The target was an atypical Rib domain-containing protein from Lactobacillaceae: MVRPENDTDKTTPSVPETKVPVTDPSNLTEDEKDQVKTNVTDTNKDTLPSGSQVTVGDDGTTTVTYPDGSKDTIPGSDLVRQSTDADKTTPSVPETKVPVADPSHLTDSEKDQVKTNVTDANKDNLPSGSQITVGNDGTTTVAYPDGSKDTVPGDKVVEGKSDADNNEPKVPATR

The starting design was a 72-residue minibinder: LSPRDIAIAMVENFIKNNDLDKDDKARLENFKEIFEFIHDLDKPEDEKFFMTLFMSFMKFAMQVLAEKAKKQ

The two are predicted to dock like this:
Amino acid sequence: MVRPENDTDKTTPSVPETKVPVTDPSNLTEDEKDQVKTNVTDTNKDTLPSGSQVTVGDDGTTTVTYPDGSKDTIPGSDLVRQSTDADKTTPSVPETKVPVADPSHLTDSEKDQVKTNVTDANKDNLPSGSQITVGNDGTTTVAYPDGSKDTVPGDKVVEGKSDADNNEPKVPATR
Amino acid sequence: LSPRDIAIAMVENFIKNNDLDKDDKARLENFKEIFEFIHDLDKPEDEKFFMTLFMSFMKFAMQVLAEKAKKQ
Repeated sequence: MVRPENDTDKTTPSVPETKVPVTDPSNLTEDEKDQVKTNVTDTNKDTLPSGSQVTVGDDGTTTVTYPDGSKDTIPGSDLVRQSTDADKTTPSVPETKVPVADPSHLTDSEKDQVKTNVTDANKDNLPSGSQITVGNDGTTTVAYPDGSKDTVPGDKVVEGKSDADNNEPKVPATR
Repeated sequence: LSPRDIAIAMVENFIKNNDLDKDDKARLENFKEIFEFIHDLDKPEDEKFFMTLFMSFMKFAMQVLAEKAKKQ
């Protein structure tokens, strides 16, 4: 797995599957550059020759310099993306679950209660203008104005009434 | 067509007519899904959220096009 003859002809850097979320893709912070360097290095740890250097520029463009001085580059647009409200936000899960008759098919009243609970748990925790929508199985979407979202799984916000009454394990809300 | 339906169609057309990487496509699919959540524009809060979301979509779309132009 080490290079046998030439530094560059037998080695092509692999692009990480996930991009680093950054505040400004044209002007990365040092922490953001370190994350990009880590991702490129980890993705290529088994194929890069010993002594290779990974250098990250201000726009995320990454240069791999091999021991013989030759270089490959990866465009910053393959390595970073602009961060979203979802990247910056972790919705709080309500402490109390809503007891429901059928966890796979909430009534409108049950959905309203879930929305109230999630709203109350997050009253100072979400970007201004966030919208909370509750699906049929209690899965709760927090939609942000920038077009990103987070979800809270239904089993975190509802419980079956027979489960609560009988102290039995909860059944996932599927039919 | 309502403003919501027009916005959804604009997102769909943008996805169809542009060569998008996976992250950009995922972001645009989220815009579409969130527009679909907007039931009615009867309340001022929903109208304000719709307008903010639409402006965010337009800004994002313009950024995508600007980045593609830089690579050429």

The site centred on the target's Ala143 to Lys149, where a loop containing Pro145 and Asp146 joins two strands. Gln131, Thr133 and Thr141 lay on one side, and Lys19 and Ser77 on the other. The binder met this surface mainly with helices 2 and 3. All structures and binding effects described here were computed, not observed. Each variant was made from, and compared with, the best design so far, the incumbent.

## Variant 1: Leu53→Met

Leu53, in binder helix 3, only grazed the target's Tyr144, Pro145 and Gly147. With methionine there, predicted affinity was far lower, and the starting design stayed. No reliable bound arrangement emerged, so leucine's shape may have mattered more than its light contacts suggested.

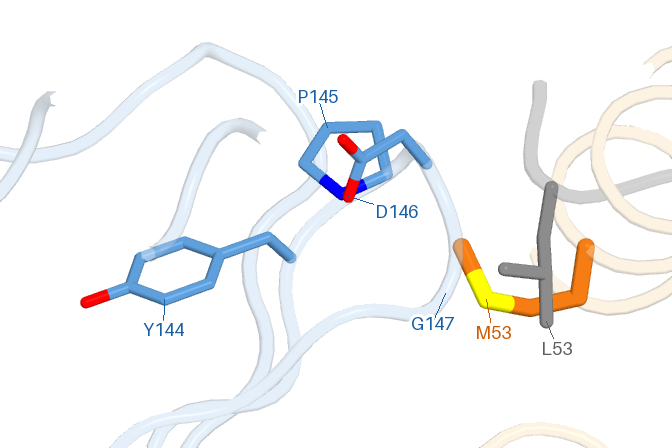
Leu53→Met near target Tyr144 to Gly147, with the old side chain gray, the new one orange and target residues blue. These views use one predicted model apiece and draw its polar contacts as dashes; some don't hold up in repeat predictions, and the text doesn't count them.

## Variant 2: Asp21→Glu/Phe31→Ile

Asp21, in a binder loop, formed a salt bridge with target Lys19, while Phe31 in helix 2 rested against target Asp146 and Gly147. The variant was expected to be a much weaker binder and was dropped. It could not be placed confidently, and either the longer acid or the lost ring could have been responsible.

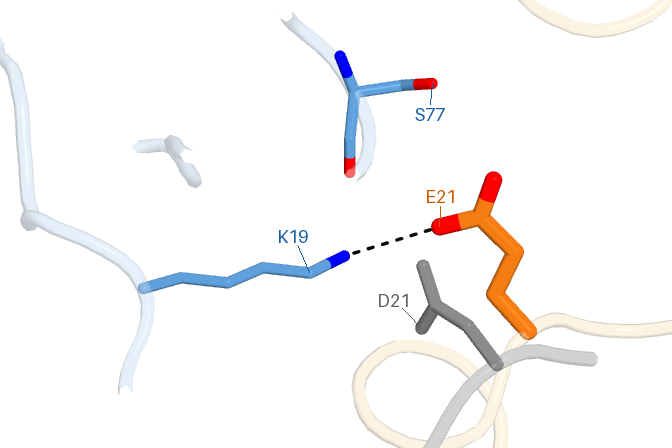
Asp21→Glu with target Lys19 and Ser77.

## Variant 3: Asp46→Asn

Asp46, in helix 3, brushed the target's Gln131. Predicted affinity was higher with the amide, and this became the incumbent. Asn46 made the same faint contact, so the contacts did not explain the gain.

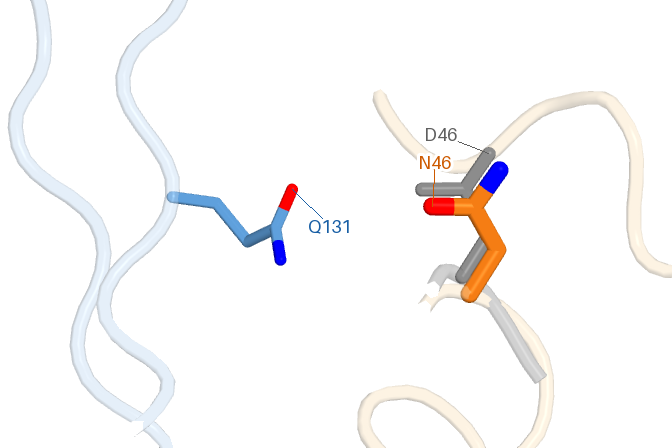
Asp46→Asn beside target Gln131.

## Variant 4: Asn30→Asp

Asn30, in helix 2, lay against target Lys149. This variant was expected to be a stronger binder and was carried forward. Asp30 kept the packing and added a salt bridge, joining the binder's Glu33 on the same lysine. Gaining a complementary charge at almost the same size probably accounted for the improvement.

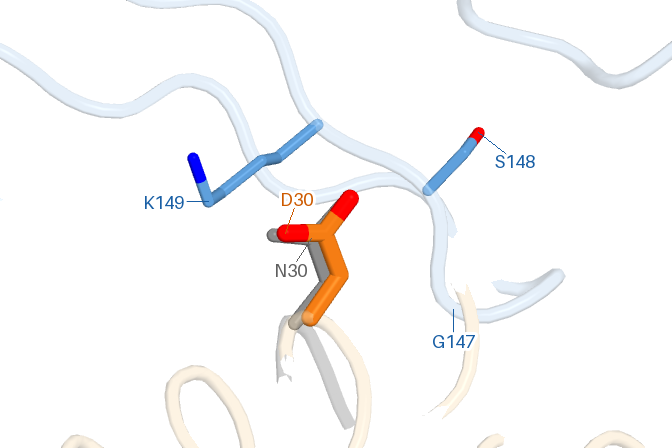
Asn30→Asp with target Gly147, Ser148 and Lys149.

## Variant 5: Asp21→Asn/Ile34→Leu

Asp21 paired with target Lys19, and Ile34 in helix 2 sat on target Ala143 and Gly147. Together the substitutions gave lower predicted affinity and were not kept. Asn21 lost the salt bridge and hardly reached the lysine. Leu34 added contact with target Lys149, while the binder's Phe49 came off target Tyr144. Either substitution could have contributed.

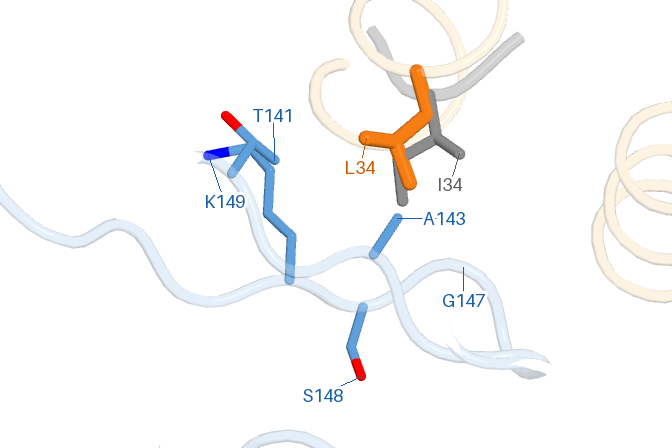
Ile34→Leu among target Thr141, Ala143 and Gly147 to Lys149.

## Variant 6: Thr52→Glu

Thr52, in helix 3, leaned on target Pro145. Glutamate raised predicted affinity, making a new incumbent. Glu52 still met the proline, and the binder's Glu67 now touched target Ser77. Glutamate generally suits a helix better than threonine does, which may have helped, though the contacts gave no clear reason.

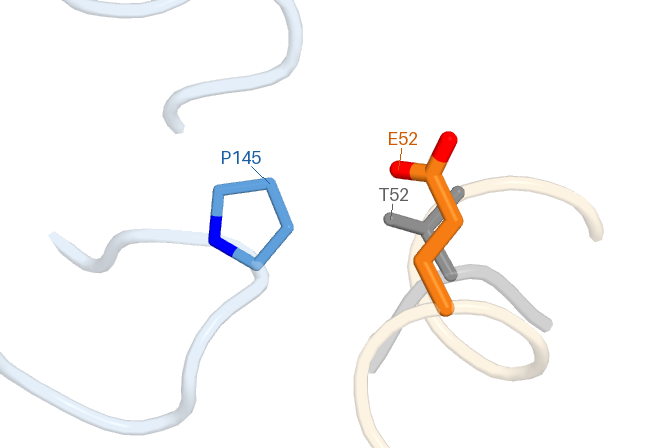
Thr52→Glu against target Pro145.

## Variant 7: Ser56→Asn

Ser56, in helix 3, hydrogen-bonded to the backbone of target Pro145 and touched target Asp146. Predicted affinity was essentially unchanged, so serine stayed. Asn56 reproduced both interactions, suggesting that either small hydrogen-bond donor could serve.

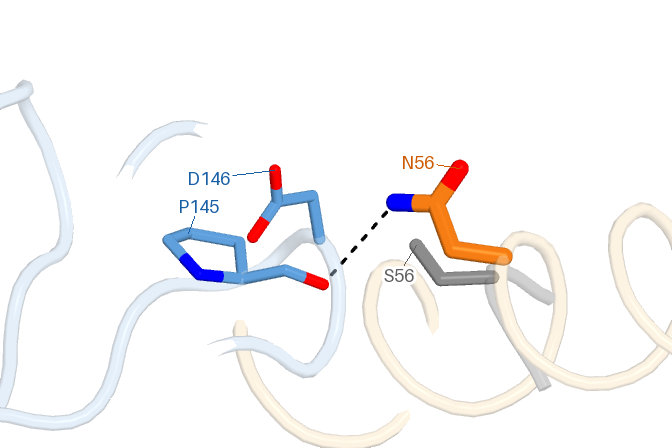
Ser56→Asn with target Pro145 and Asp146.

## Variant 8: Phe49→Glu

Phe49, in helix 3, spread across the target's Gly129, Gln131, Ala143, Tyr144 and Pro145. The glutamate variant was expected to be a far weaker binder and was discarded. Glu49 retained only Gln131, and the binder's Glu52 lost Pro145, although Ile34 picked up target Lys149. A flexible acid apparently could not replace a ring on this partly nonpolar patch.

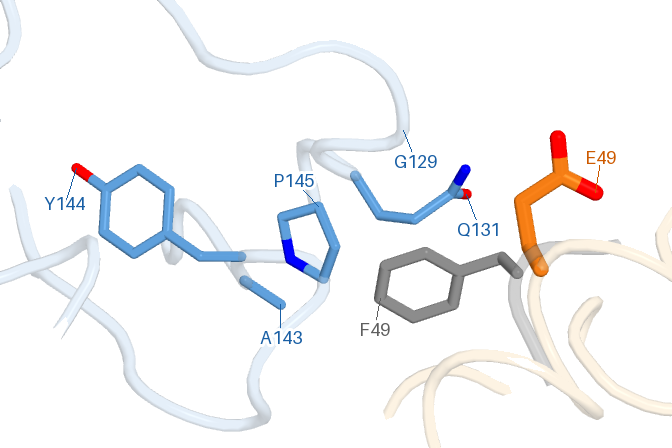
Phe49→Glu with target Gly129, Gln131 and Ala143 to Pro145.

## Variant 9: Asn46→Phe

Asn46 skimmed target Gln131. Predicted affinity fell with phenylalanine, and asparagine was retained. Phe46 found no lasting partner on the target. As both residues are neutral, avoiding aspartate's charge did not seem sufficient; this peripheral position may have preferred a small amide.

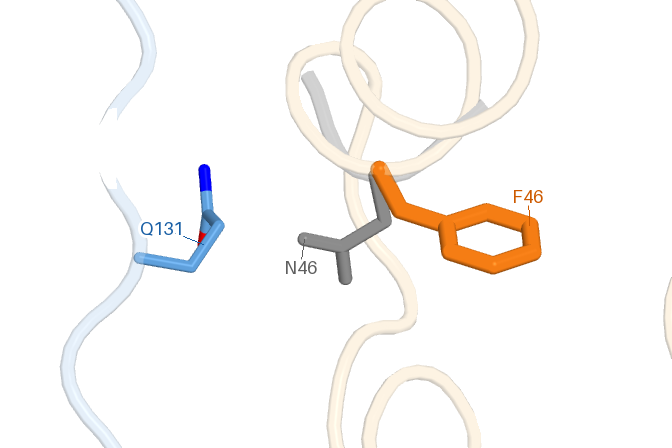
Asn46→Phe near target Gln131.

## Variant 10: Leu53→Phe

Leu53 lightly touched the target's Tyr144, Pro145 and Gly147. A ring here gave much lower predicted affinity, and the incumbent stood. As with methionine, the complex could not be modelled with confidence. Both replacements are hydrophobic, which suggested a need for leucine's particular shape, at the interface or within the binder's fold.

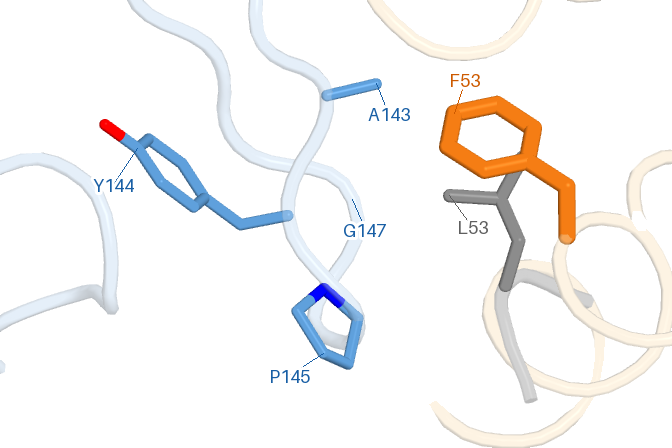
Leu53→Phe near target Ala143 to Pro145 and Gly147.

## Variant 11: Arg27→Thr

Arg27, in helix 2, donated a hydrogen bond to the backbone of target Asp146. A much weaker binder was expected with threonine, so arginine remained. Thr27 had no persistent target contact, and the binder's Glu67 left target Ser77. Threonine was probably too short to reach the loop backbone.

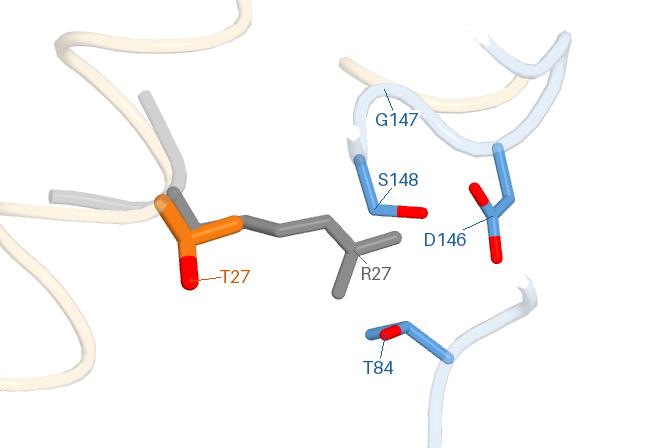
Arg27→Thr with target Thr84 and Asp146 to Ser148.

## Variant 12: Asp21→Tyr/Asp30→Gln

Asp21 and Asp30 formed salt bridges with target Lys19 and Lys149, respectively. Predicted affinity was far lower, and both aspartates stayed. Tyr21 made no stable contact, while Gln30 lay against target Ser148 and Lys149 without a charge to offer. The lost ion pairs were a plausible cause, but their shares could not be separated.

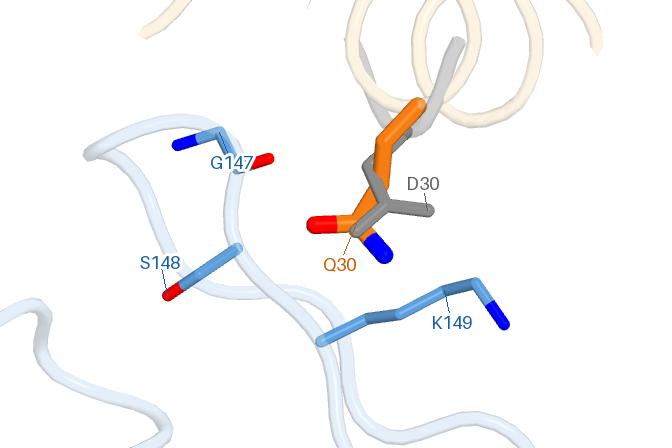
Asp30→Gln with target Gly147, Ser148 and Lys149.

## Variant 13: Phe37→Met/His39→Glu

Phe37, in helix 2, covered target Thr133 and Thr141; His39, in a binder loop, had no regular contact with the target. The pair was expected to make a stronger binder and became the incumbent. Met37 kept both threonines, and Glu39 stayed clear of the target. The binder's Ile34 gained target Ser148 and Lys149, while Glu67 lost target Ser77. Helix 2 may have settled more closely, but neither substitution could be credited alone.

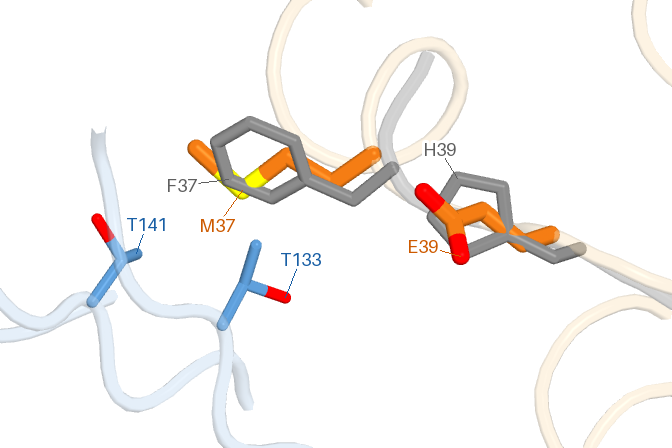
Phe37→Met/His39→Glu with target Thr133 and Thr141.

## Variant 14: Ile34→Leu

Ile34 now contacted the target's Ala143, Gly147, Ser148 and Lys149. On its own, leucine lowered predicted affinity and was set aside. Leu34 lost Ser148, although the binder's Glu67 regained target Ser77. Isoleucine's branching probably fitted this surface better, so leucine may also have contributed to the decline in variant 5.

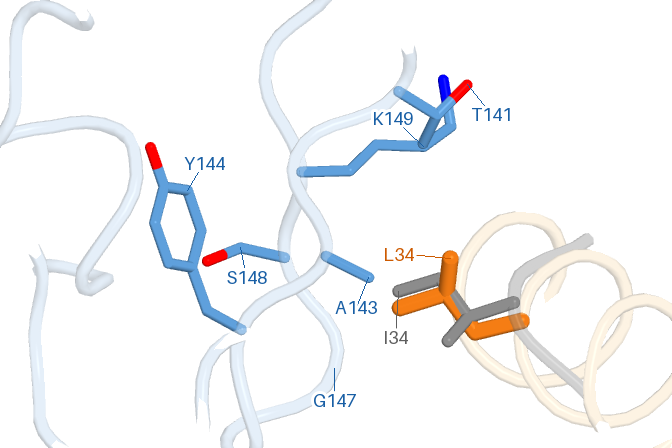
Ile34→Leu among target Thr141, Ala143, Tyr144 and Gly147 to Lys149.

## Variant 15: Phe31→Arg/Phe49→Trp

Phe31 rested on target Asp146 and Gly147, and Phe49 on target Gln131 and Ala143 to Pro145. This variant was expected to be a far weaker binder and went no further. Trp49 held only Gln131. Arg31 touched Gly147 and bonded to the Asp146 backbone, which the binder's Arg27 gave up; Ser56 switched its hydrogen bond from target Pro145 to Asp146. The grip on the loop seemed to have shifted, through either substitution or both.

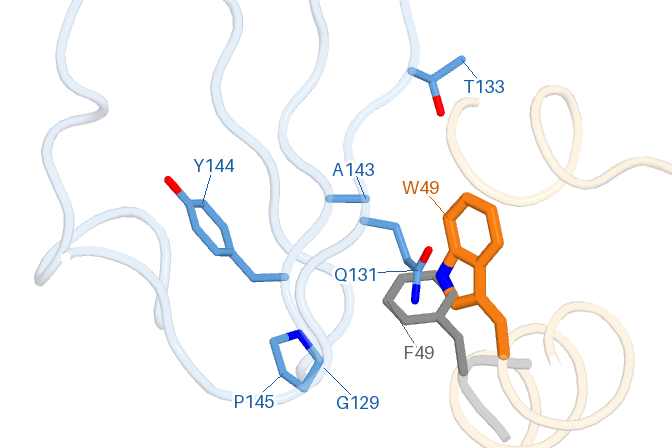
Phe49→Trp with target Gly129, Gln131, Thr133 and Ala143 to Pro145.

## Variant 16: Lys22→Met

Lys22, in helix 2, made glancing contact with target Glu17 and Thr18. Predicted affinity was about the same, and lysine stayed. Met22 did not engage the target, while the binder's Glu67 gained a hydrogen bond to target Ser77. Position 22 appeared to contribute little.

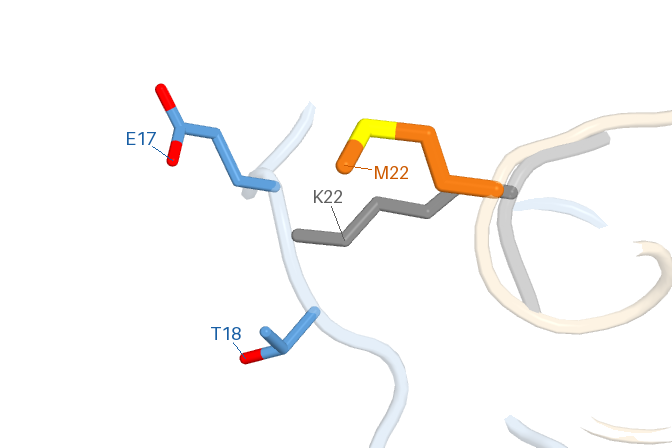
Lys22→Met near target Glu17 and Thr18.

## Variant 17: Arg27→Thr/Glu33→Tyr

Arg27 bonded to the target's Asp146 backbone, and Glu33 in helix 2 formed a salt bridge with target Lys149. Much lower predicted affinity left the incumbent in place. Thr27 only grazed target Gly147. Tyr33 lost the salt bridge but touched Lys149 and hydrogen-bonded to target Thr141. Since Arg27→Thr had been very costly alone, tyrosine's own effect remained uncertain.

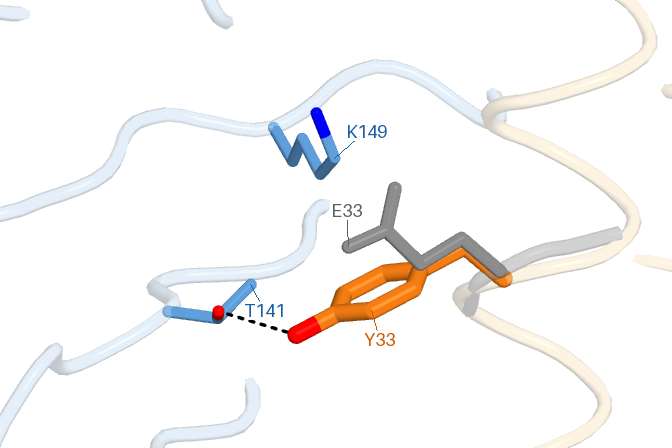
Glu33→Tyr with target Thr141 and Lys149.

## Variant 18: Arg27→His

Arg27 reached the backbone of target Asp146. Histidine left predicted affinity roughly level and was not adopted. His27 preserved that hydrogen bond and touched target Gly147. The binder's Asp23 gained a salt bridge to target Arg81, while Lys71 lost its bond to target Ser77. Set beside threonine, this suggested that a donor with enough reach mattered more than a full positive charge.

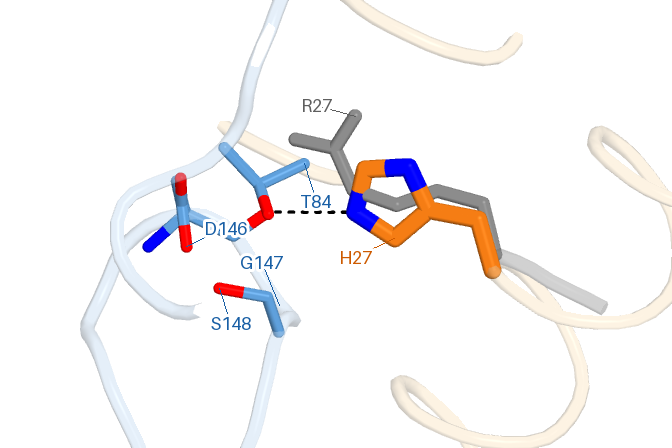
Arg27→His with target Thr84 and Asp146 to Ser148.

## The best design

Variant 13 was the best overall, carrying Asn30→Asp/Phe37→Met/His39→Glu/Asp46→Asn/Thr52→Glu. Its interface was modelled with confidence, and its predicted affinity was far higher than that of the starting design.

Its sequence was: LSPRDIAIAMVENFIKNNDLDKDDKARLEDFKEIFEMIEDLDKPENEKFFMELFMSFMKFAMQVLAEKAKKQ

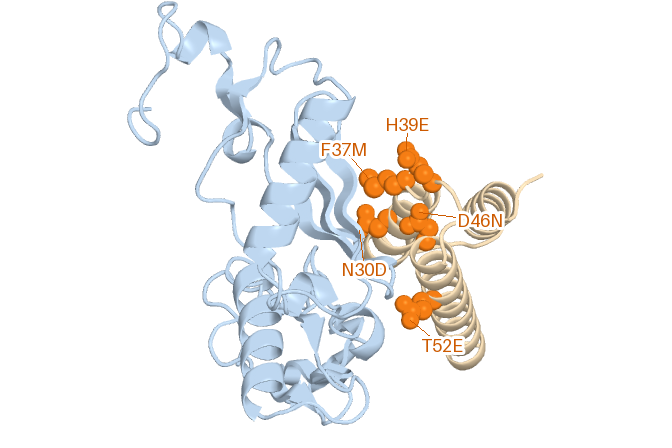
The whole final complex, with the target pale blue, the binder pale orange and side chains that differ from the start as orange spheres.

## What this target wants

The predictions favored a close fit around the target's Ala143 to Lys149. In the binder, that meant phenylalanine at 49, isoleucine at 34 and leucine at 53, with donors to the loop backbone at 27 (arginine or histidine) and 56 (serine or asparagine). Phe31 also lay on the loop, though it was never changed alone.

Around this core, they favored acids facing the target's lysines. The evidence was clearest for Asp30 against Lys149; Glu33 and Asp21 also formed salt bridges but were replaced only alongside other substitutions. Asn46 and Glu52 helped for less clear reasons, and Met37 and Glu39 helped as a pair.

The predictions argued against threonine at 27, leucine at 34, phenylalanine at 46, glutamate at 49, and methionine or phenylalanine at 53. At 34 and 53, shape appeared to count for more than hydrophobicity alone.